# Side-chain swaps in a nanobody against a PIN domain protein

The target is a PIN domain-containing protein from Pseudomonadota: MIGVDTNILLRLWLDDDPAQGRRIDALLAEHGGAPGSLLVTDVVLAEAVWTLRSAFSQDKAAQLSAVRSLLDEAAFAFEDREAIGRAVAMFESASCGFSDCLVVAKHAHQGCDFTATFDRAMRKLPGVRVL

The starting nanobody, numbered sequentially along its chain: QVKLEESGGGLVQAGGSLRLSCAASGRTSTIVRMGWFRQTPGKERELVAAINVLGDTTHYADSVKGRFTISRDNAKSTVYLQMNSLKPEDTAVYYCAARTMLTRKNYWGPGTQVTVSS

Computed backbone of the complex, before any changes:
Amino acid sequence: MIGVDTNILLRLWLDDDPAQGRRIDALLAEHGGAPGSLLVTDVVLAEAVWTLRSAFSQDKAAQLSAVRSLLDEAAFAFEDREAIGRAVAMFESASCGFSDCLVVAKHAHQGCDFTATFDRAMRKLPGVRVL
Amino acid sequence: QVKLEESGGGLVQAGGSLRLSCAASGRTSTIVRMGWFRQTPGKERELVAAINVLGDTTHYADSVKGRFTISRDNAKSTVYLQMNSLKPEDTAVYYCAARTMLTRKNYWGPGTQVTVSS
């Protein structure tokens, strides 16, 4: 098992750098063949999706597609796959970002009564109290 | 486990136009790039055009720049090649290709013949 960072995910999703792509191909030939061999932590996922929006101008549909592509590849492992699935479902209709949805999903998975926030864009998410 | 199916090939006069379509099915959520290659008898497949799924970044062979346009329909997992100002040298079998995130190899369609008569 190896971990992948935000930049590895961006190159895999965007396929926009032939030289880095070839280096990733070599890595995957050595390490990326087995189910669960590539770990994506929540920190990396949140940063990567935010970067798609902020640096690459990808809209919500594209951000959802990118997360789903990871969930559909057997080689990826996650800290909490169920929380990611819940975050995807929330994000489909949310006015806030994917990272906010993931935060709320993770808090609910940990048994929190609610998520407290100052961000009014989160007010419609399940289990959120805006202060 | 991606399957590709081309349509839209045929016979056309020089200077004419054709639109190729390629529909992807199966695990299409894992596709990161789609494109078109072409092959004439006795020669290797050559890239014609490609489009990346995220960002819609396009690439064209020099021989087709300004005449061909690749586009994509996200909702249908379909890629198109609009071929304008066709020349006899564009005659070839056109293959749809897709590359997935981790297998890093092309899936291929069965191909569609394009014939440009003078």

All structures and effects on binding described here come from computer prediction, not from laboratory measurement.

## L102I

What happens when L102, in the binder's CDR3 loop, becomes isoleucine? Computed binding goes up, and the swap is kept. Like leucine, isoleucine rests against target L28, E73 and F76, but it trades L12 and L38 for A75. Its shape may suit this largely hydrophobic patch better, though contacts also shift elsewhere: binder R33 gains a hydrogen bond to the backbone of target D15, and binder M101 leaves target W13.

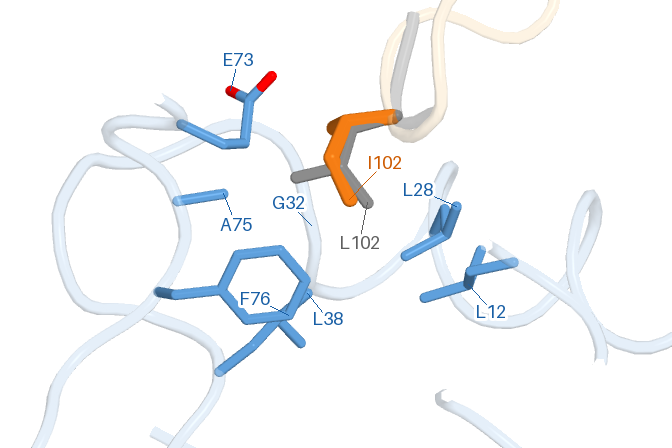
L102I, with the old side chain in gray, the new one in orange and target residues, including L28, E73, A75 and F76, in blue. Throughout, dashed lines are the polar contacts of just the one model drawn; the text follows the consensus of the predictions, so the two can differ.

## M101I

How does isoleucine fare next door, at binder M101? The variant ranks level with the best design so far, so methionine stays. Isoleucine keeps target L12 and F76 while exchanging S69 and L70 for W13 and E73, apparently an even trade.

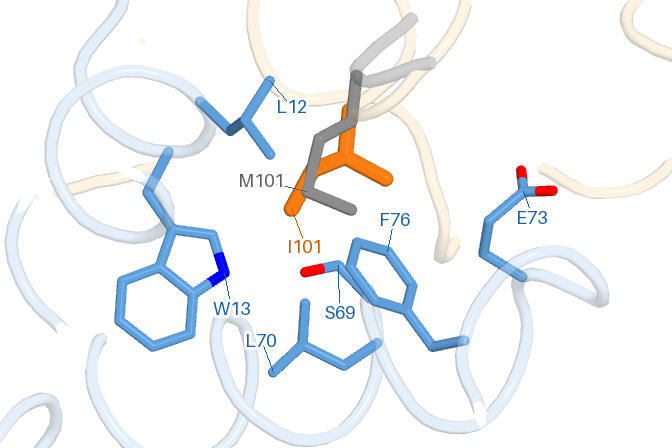
M101I among target L12, W13, S69, L70, E73 and F76.

## R33E

What does reversing the charge of R33 in CDR1 do? It is predicted to impair binding severely, and is dropped. Arginine forms a salt bridge with target D15 and hydrogen-bonds to its backbone. Glutamate gives up these contacts and places a negative charge beside the aspartate, so repulsion probably compounds the loss.

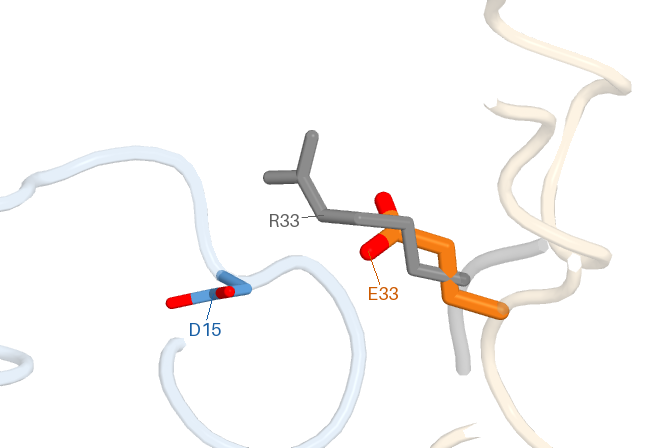
R33E beside target D15.

## L54D

Where does an aspartate in place of CDR2's L54 leave the design? It ranks far lower, and leucine remains. Leucine nestles among target W13, L14, L52 and A62. The variant cannot be placed reliably on the target, so its contacts are unknown, but burying a charge among such nonpolar groups is likely to be costly.

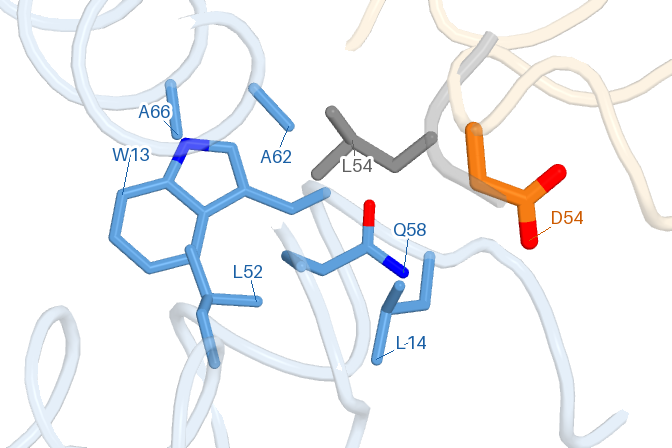
L54D, overlaid on the earlier design's pose, with target W13, L14, L52 and A62.

## R104N

What if CDR3's R104 becomes a shorter, neutral asparagine? Computed binding goes down, so arginine is retained. Asparagine still touches target D25, but loses the salt bridge to it and the contact with target L28. Both charge and reach may matter here.

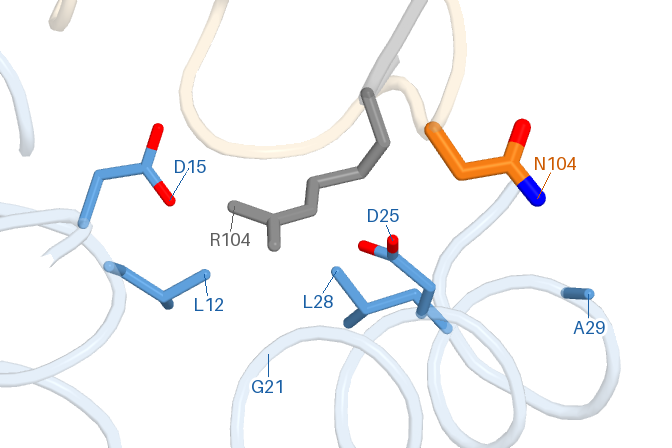
R104N near target D15, D25 and L28.

## T30I and N52R

How do T30I in CDR1 and N52R in CDR2 work together? Predicted binding hardly moves, and neither is adopted. Isoleucine lies against target D72 and E73, as threonine does. Arginine preserves asparagine's hydrogen bond to the backbone of target L14 and adds another at D15, so each seems able to cover the old role.

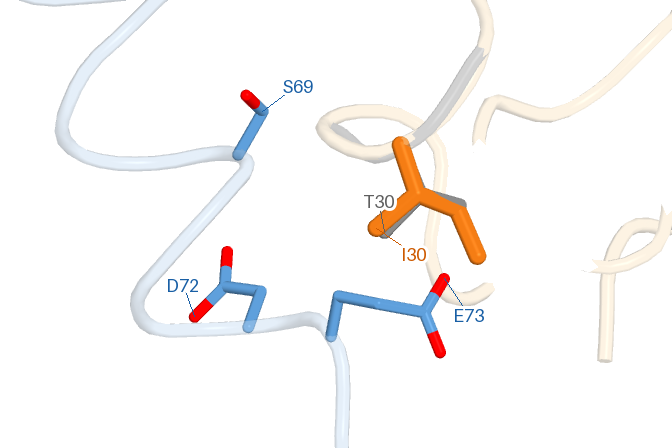
T30I with target S69, D72 and E73.

## G55S

What comes of replacing CDR2's G55 with serine? The variant ranks higher and becomes the best design so far. Glycine's backbone hydrogen bond to target Q58 disappears, and serine only grazes target L14 and Q58. The benefit may come through its neighbours: binder N52 now hydrogen-bonds to the backbone of target W13 and leans on L14, while binder L54 exchanges target L14 for S65.

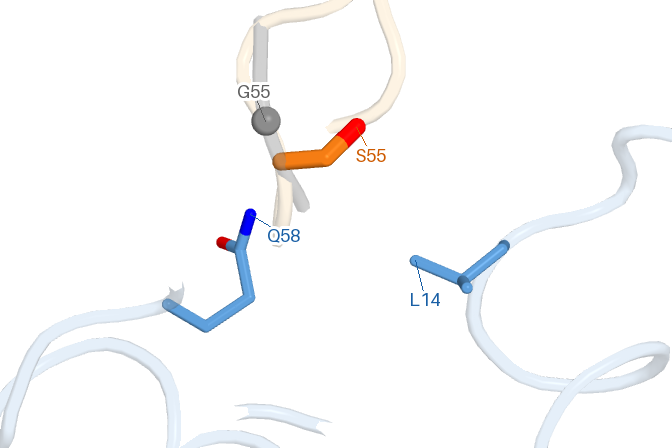
G55S next to target L14 and Q58.

## D56G and M101I

What happens when D56G in CDR2 accompanies M101I in CDR3? The pair is predicted to improve binding, and both are carried forward. Binder position 56 has no lasting target contact before or after, while I101 again trades target S69 and L70 for W13 and E73. Since M101I alone makes little difference earlier, removing a charge or loosening CDR2 may be what helps, but D56G is never tested alone.

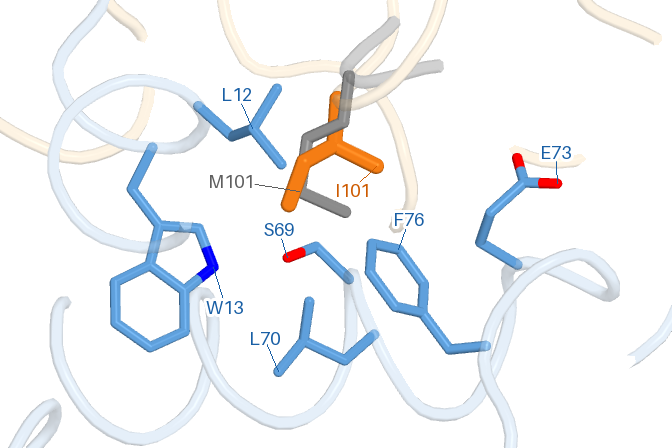
M101I with target L12, W13, S69, L70, E73 and F76.

## N52Y

How does tyrosine serve in place of binder N52? It ranks lower and is set aside. The ring lies against target D15, but asparagine's hydrogen bonds to the backbone of target W13 and L14 are gone. Added packing apparently cannot replace them.

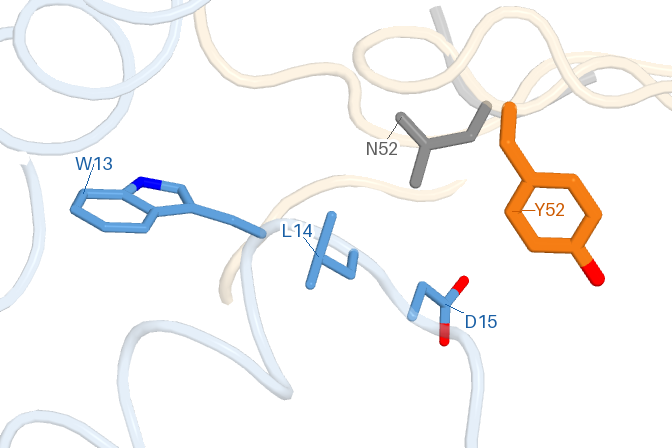
N52Y beside target W13, L14 and D15.

## K105Q

What is the effect of changing CDR3's K105 to glutamine? Computed binding holds steady, and lysine stays. Neither side chain keeps in contact with the target, which probably explains why this charge matters little.

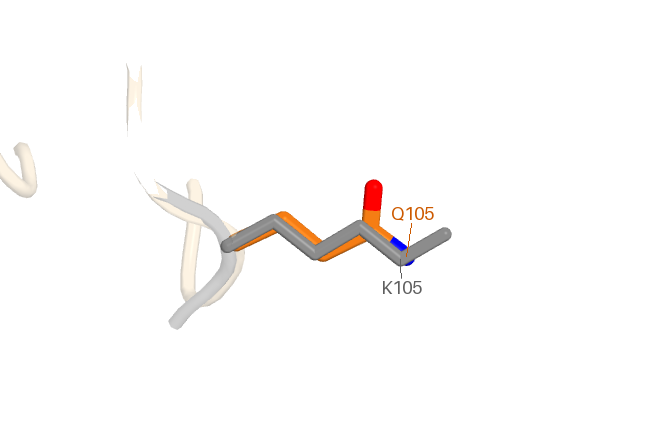
K105Q, with no target residue close enough to draw.

## N52A and I102G

What follows when the binder takes both N52A and I102G? Computed binding goes down, and the pair is discarded. Alanine cannot make asparagine's hydrogen bonds to the backbone of target W13 and L14, and glycine gives up most of isoleucine's contact with target E73 and F76. This variant cannot separate the two effects.

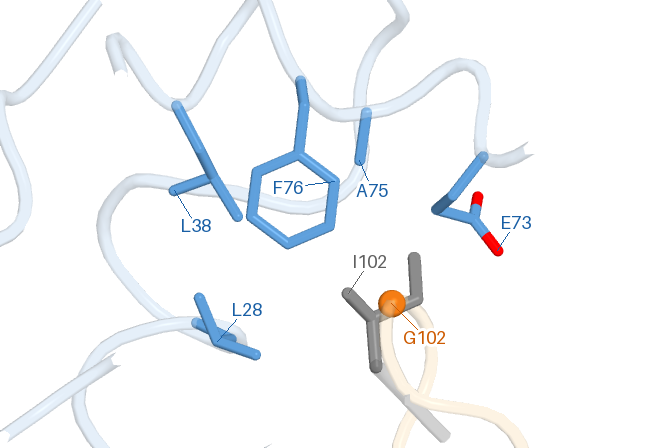
I102G facing target L28, E73, A75 and F76.

## R104Y

How does an aromatic tyrosine compare with binder R104? The swap is predicted to impair binding and is not kept. Tyrosine meets target D25 and A29 but cannot form arginine's salt bridges with target D15 and D25. Together with the asparagine result, this suggests that these acids favor a positive partner.

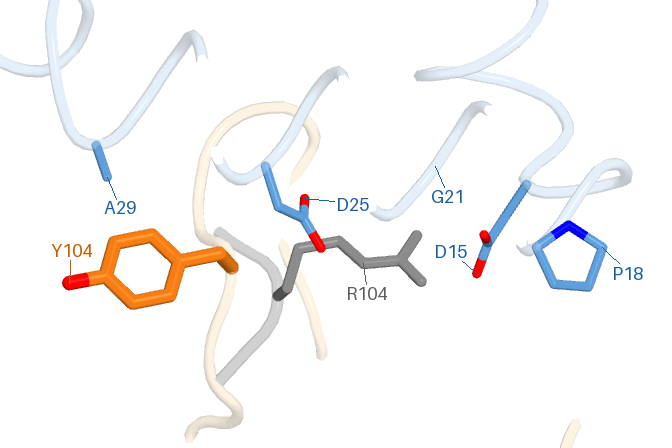
R104Y near target D15, D25 and A29.

## R33V and S55V

What about valines at both R33 and S55 of the binder? The ranking is essentially unchanged, and the best design so far stands. V33 touches target D15 without the salt bridge, while V55 settles against target L14 and Q58, which serine only brushes. A loss and a gain may cancel, or both changes may be minor.

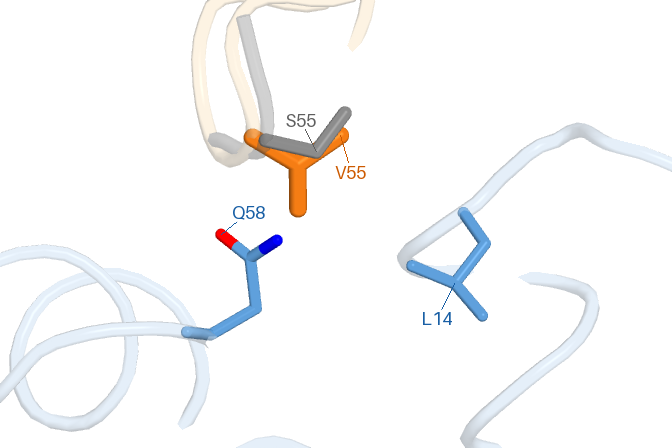
S55V with target L14 and Q58.

## V32T

What does threonine do in place of CDR1's V32? Computed binding stays about the same, and valine remains. Each only skims target L12 and W13, and their similar branched shapes may make them interchangeable here.

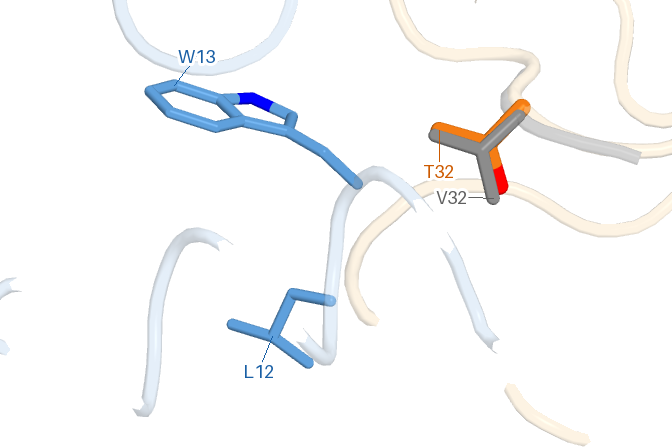
V32T near target L12 and W13.

## R33G and L54K

How does the binder fare with R33G and L54K together? It ranks far lower, and neither swap survives. Glycine loses the salt bridge to target D15. Lysine hydrogen-bonds to target S65 but gives up leucine's packing against W13, A62 and A66. That fits a hydrophobic patch that disfavors charge, as L54D suggests, though either swap could contribute.

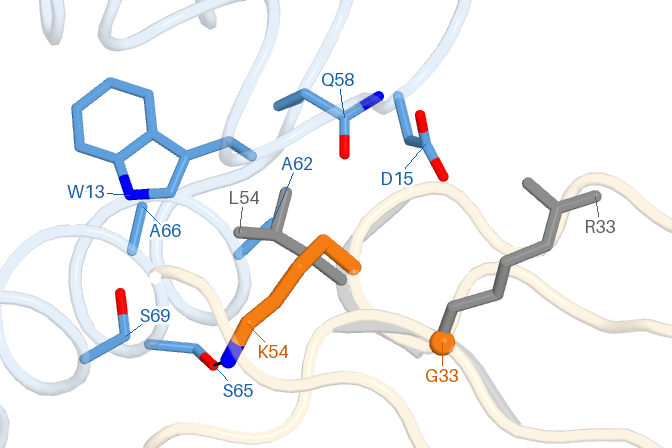
L54K and R33G with target W13, D15, A62, S65 and A66.

## N52A

What does the binder's N52A swap do by itself? Computed binding goes down sharply, so asparagine stays. Alanine scarcely reaches target L14, and losing the hydrogen bonds to the backbone of target W13 and L14 is the likely cause. The contacts do not explain why the drop is milder alongside I102G.

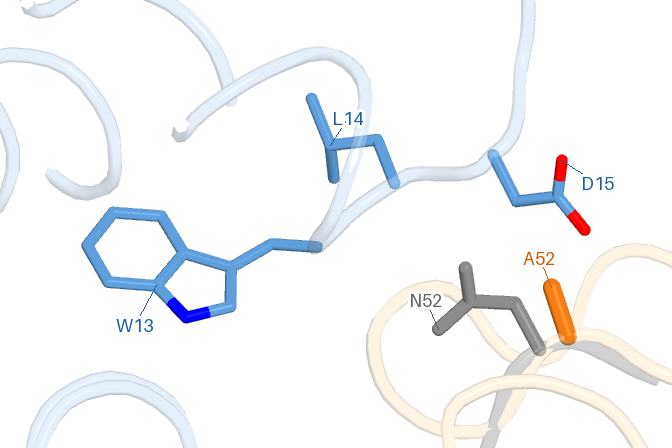
N52A beside target W13, L14 and D15.

## L54I and R99H

What results from combining L54I in CDR2 with R99H in CDR3? Computed binding goes up, and both swaps are kept. Isoleucine covers target W13, A62 and A66 just as leucine does, while histidine replaces a salt bridge to target D15 with a hydrogen bond. These contacts do not readily account for the gain or show which swap supplies it.

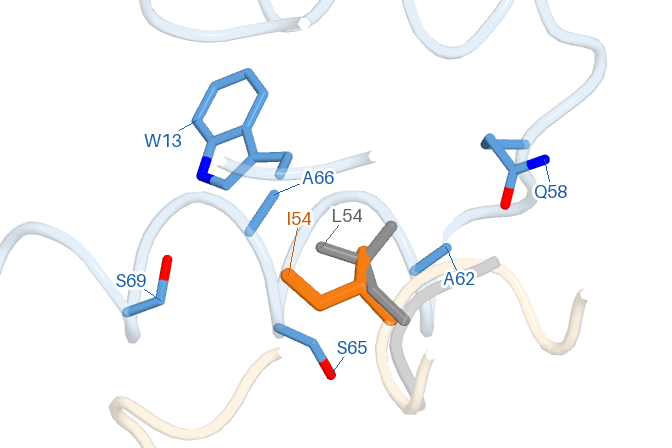
L54I among target W13, A62, S65 and A66.

## V32A

And if binder V32 becomes alanine? The variant ranks far lower and is rejected. Valine's light touch on target W13 disappears, binder I54 loses target A62, and binder H99 loses its hydrogen bond to target D15. Because threonine is tolerated, a branched side chain here may support the surrounding loops.

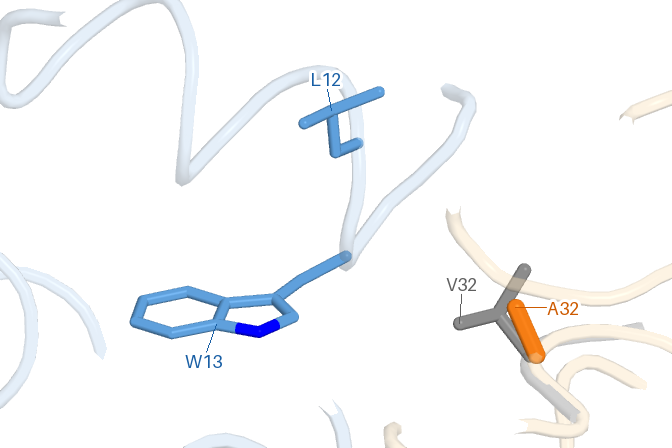
V32A near target L12 and W13.

## What the target wants from a binder

The best design overall carries L54I, G55S, D56G, R99H, M101I and L102I. It ranks far higher than the start, and its interface is predicted with confidence.

Its sequence: QVKLEESGGGLVQAGGSLRLSCAASGRTSTIVRMGWFRQTPGKERELVAAINVISGTTHYADSVKGRFTISRDNAKSTVYLQMNSLKPEDTAVYYCAAHTIITRKNYWGPGTQVTVSS

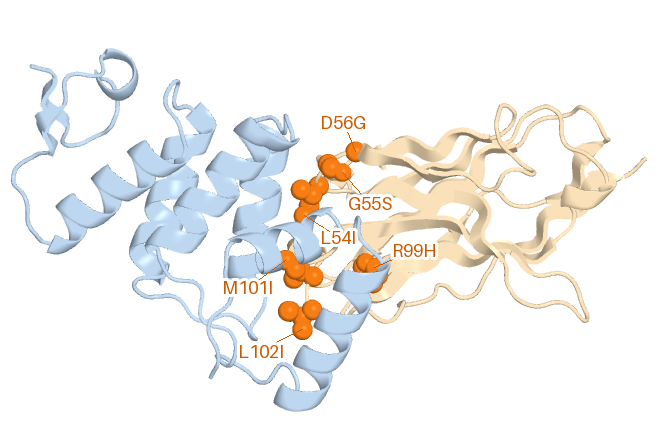
The final complex, with the target in pale blue, the binder in pale orange and side chains that differ from the start as orange spheres.

The predictions favor hydrophobic side chains at binder positions 54, 101 and 102, and isoleucine serves at each. I54 covers target W13, A62 and A66, while I101 and I102 share the surface around target L12, L28 and F76. Binder R27, S29 and T30 add contacts at target D72 and E73, though their preferences are little explored.

Among polar contacts, the predictions favor a side chain at binder position 52 that hydrogen-bonds to the target backbone around L14, and arginine at 104 facing target D15 and D25. Binder R33 and H99 also engage target D15, although neither position appears to require a salt bridge. Away from the close contacts, serine at binder position 55 and valine or threonine at 32 are favored.

The changes to avoid in the binder, by these predictions, are a negative charge at 33, a charge at 54, neutral replacements such as asparagine or tyrosine at 104, alanine or tyrosine at 52, and alanine at 32.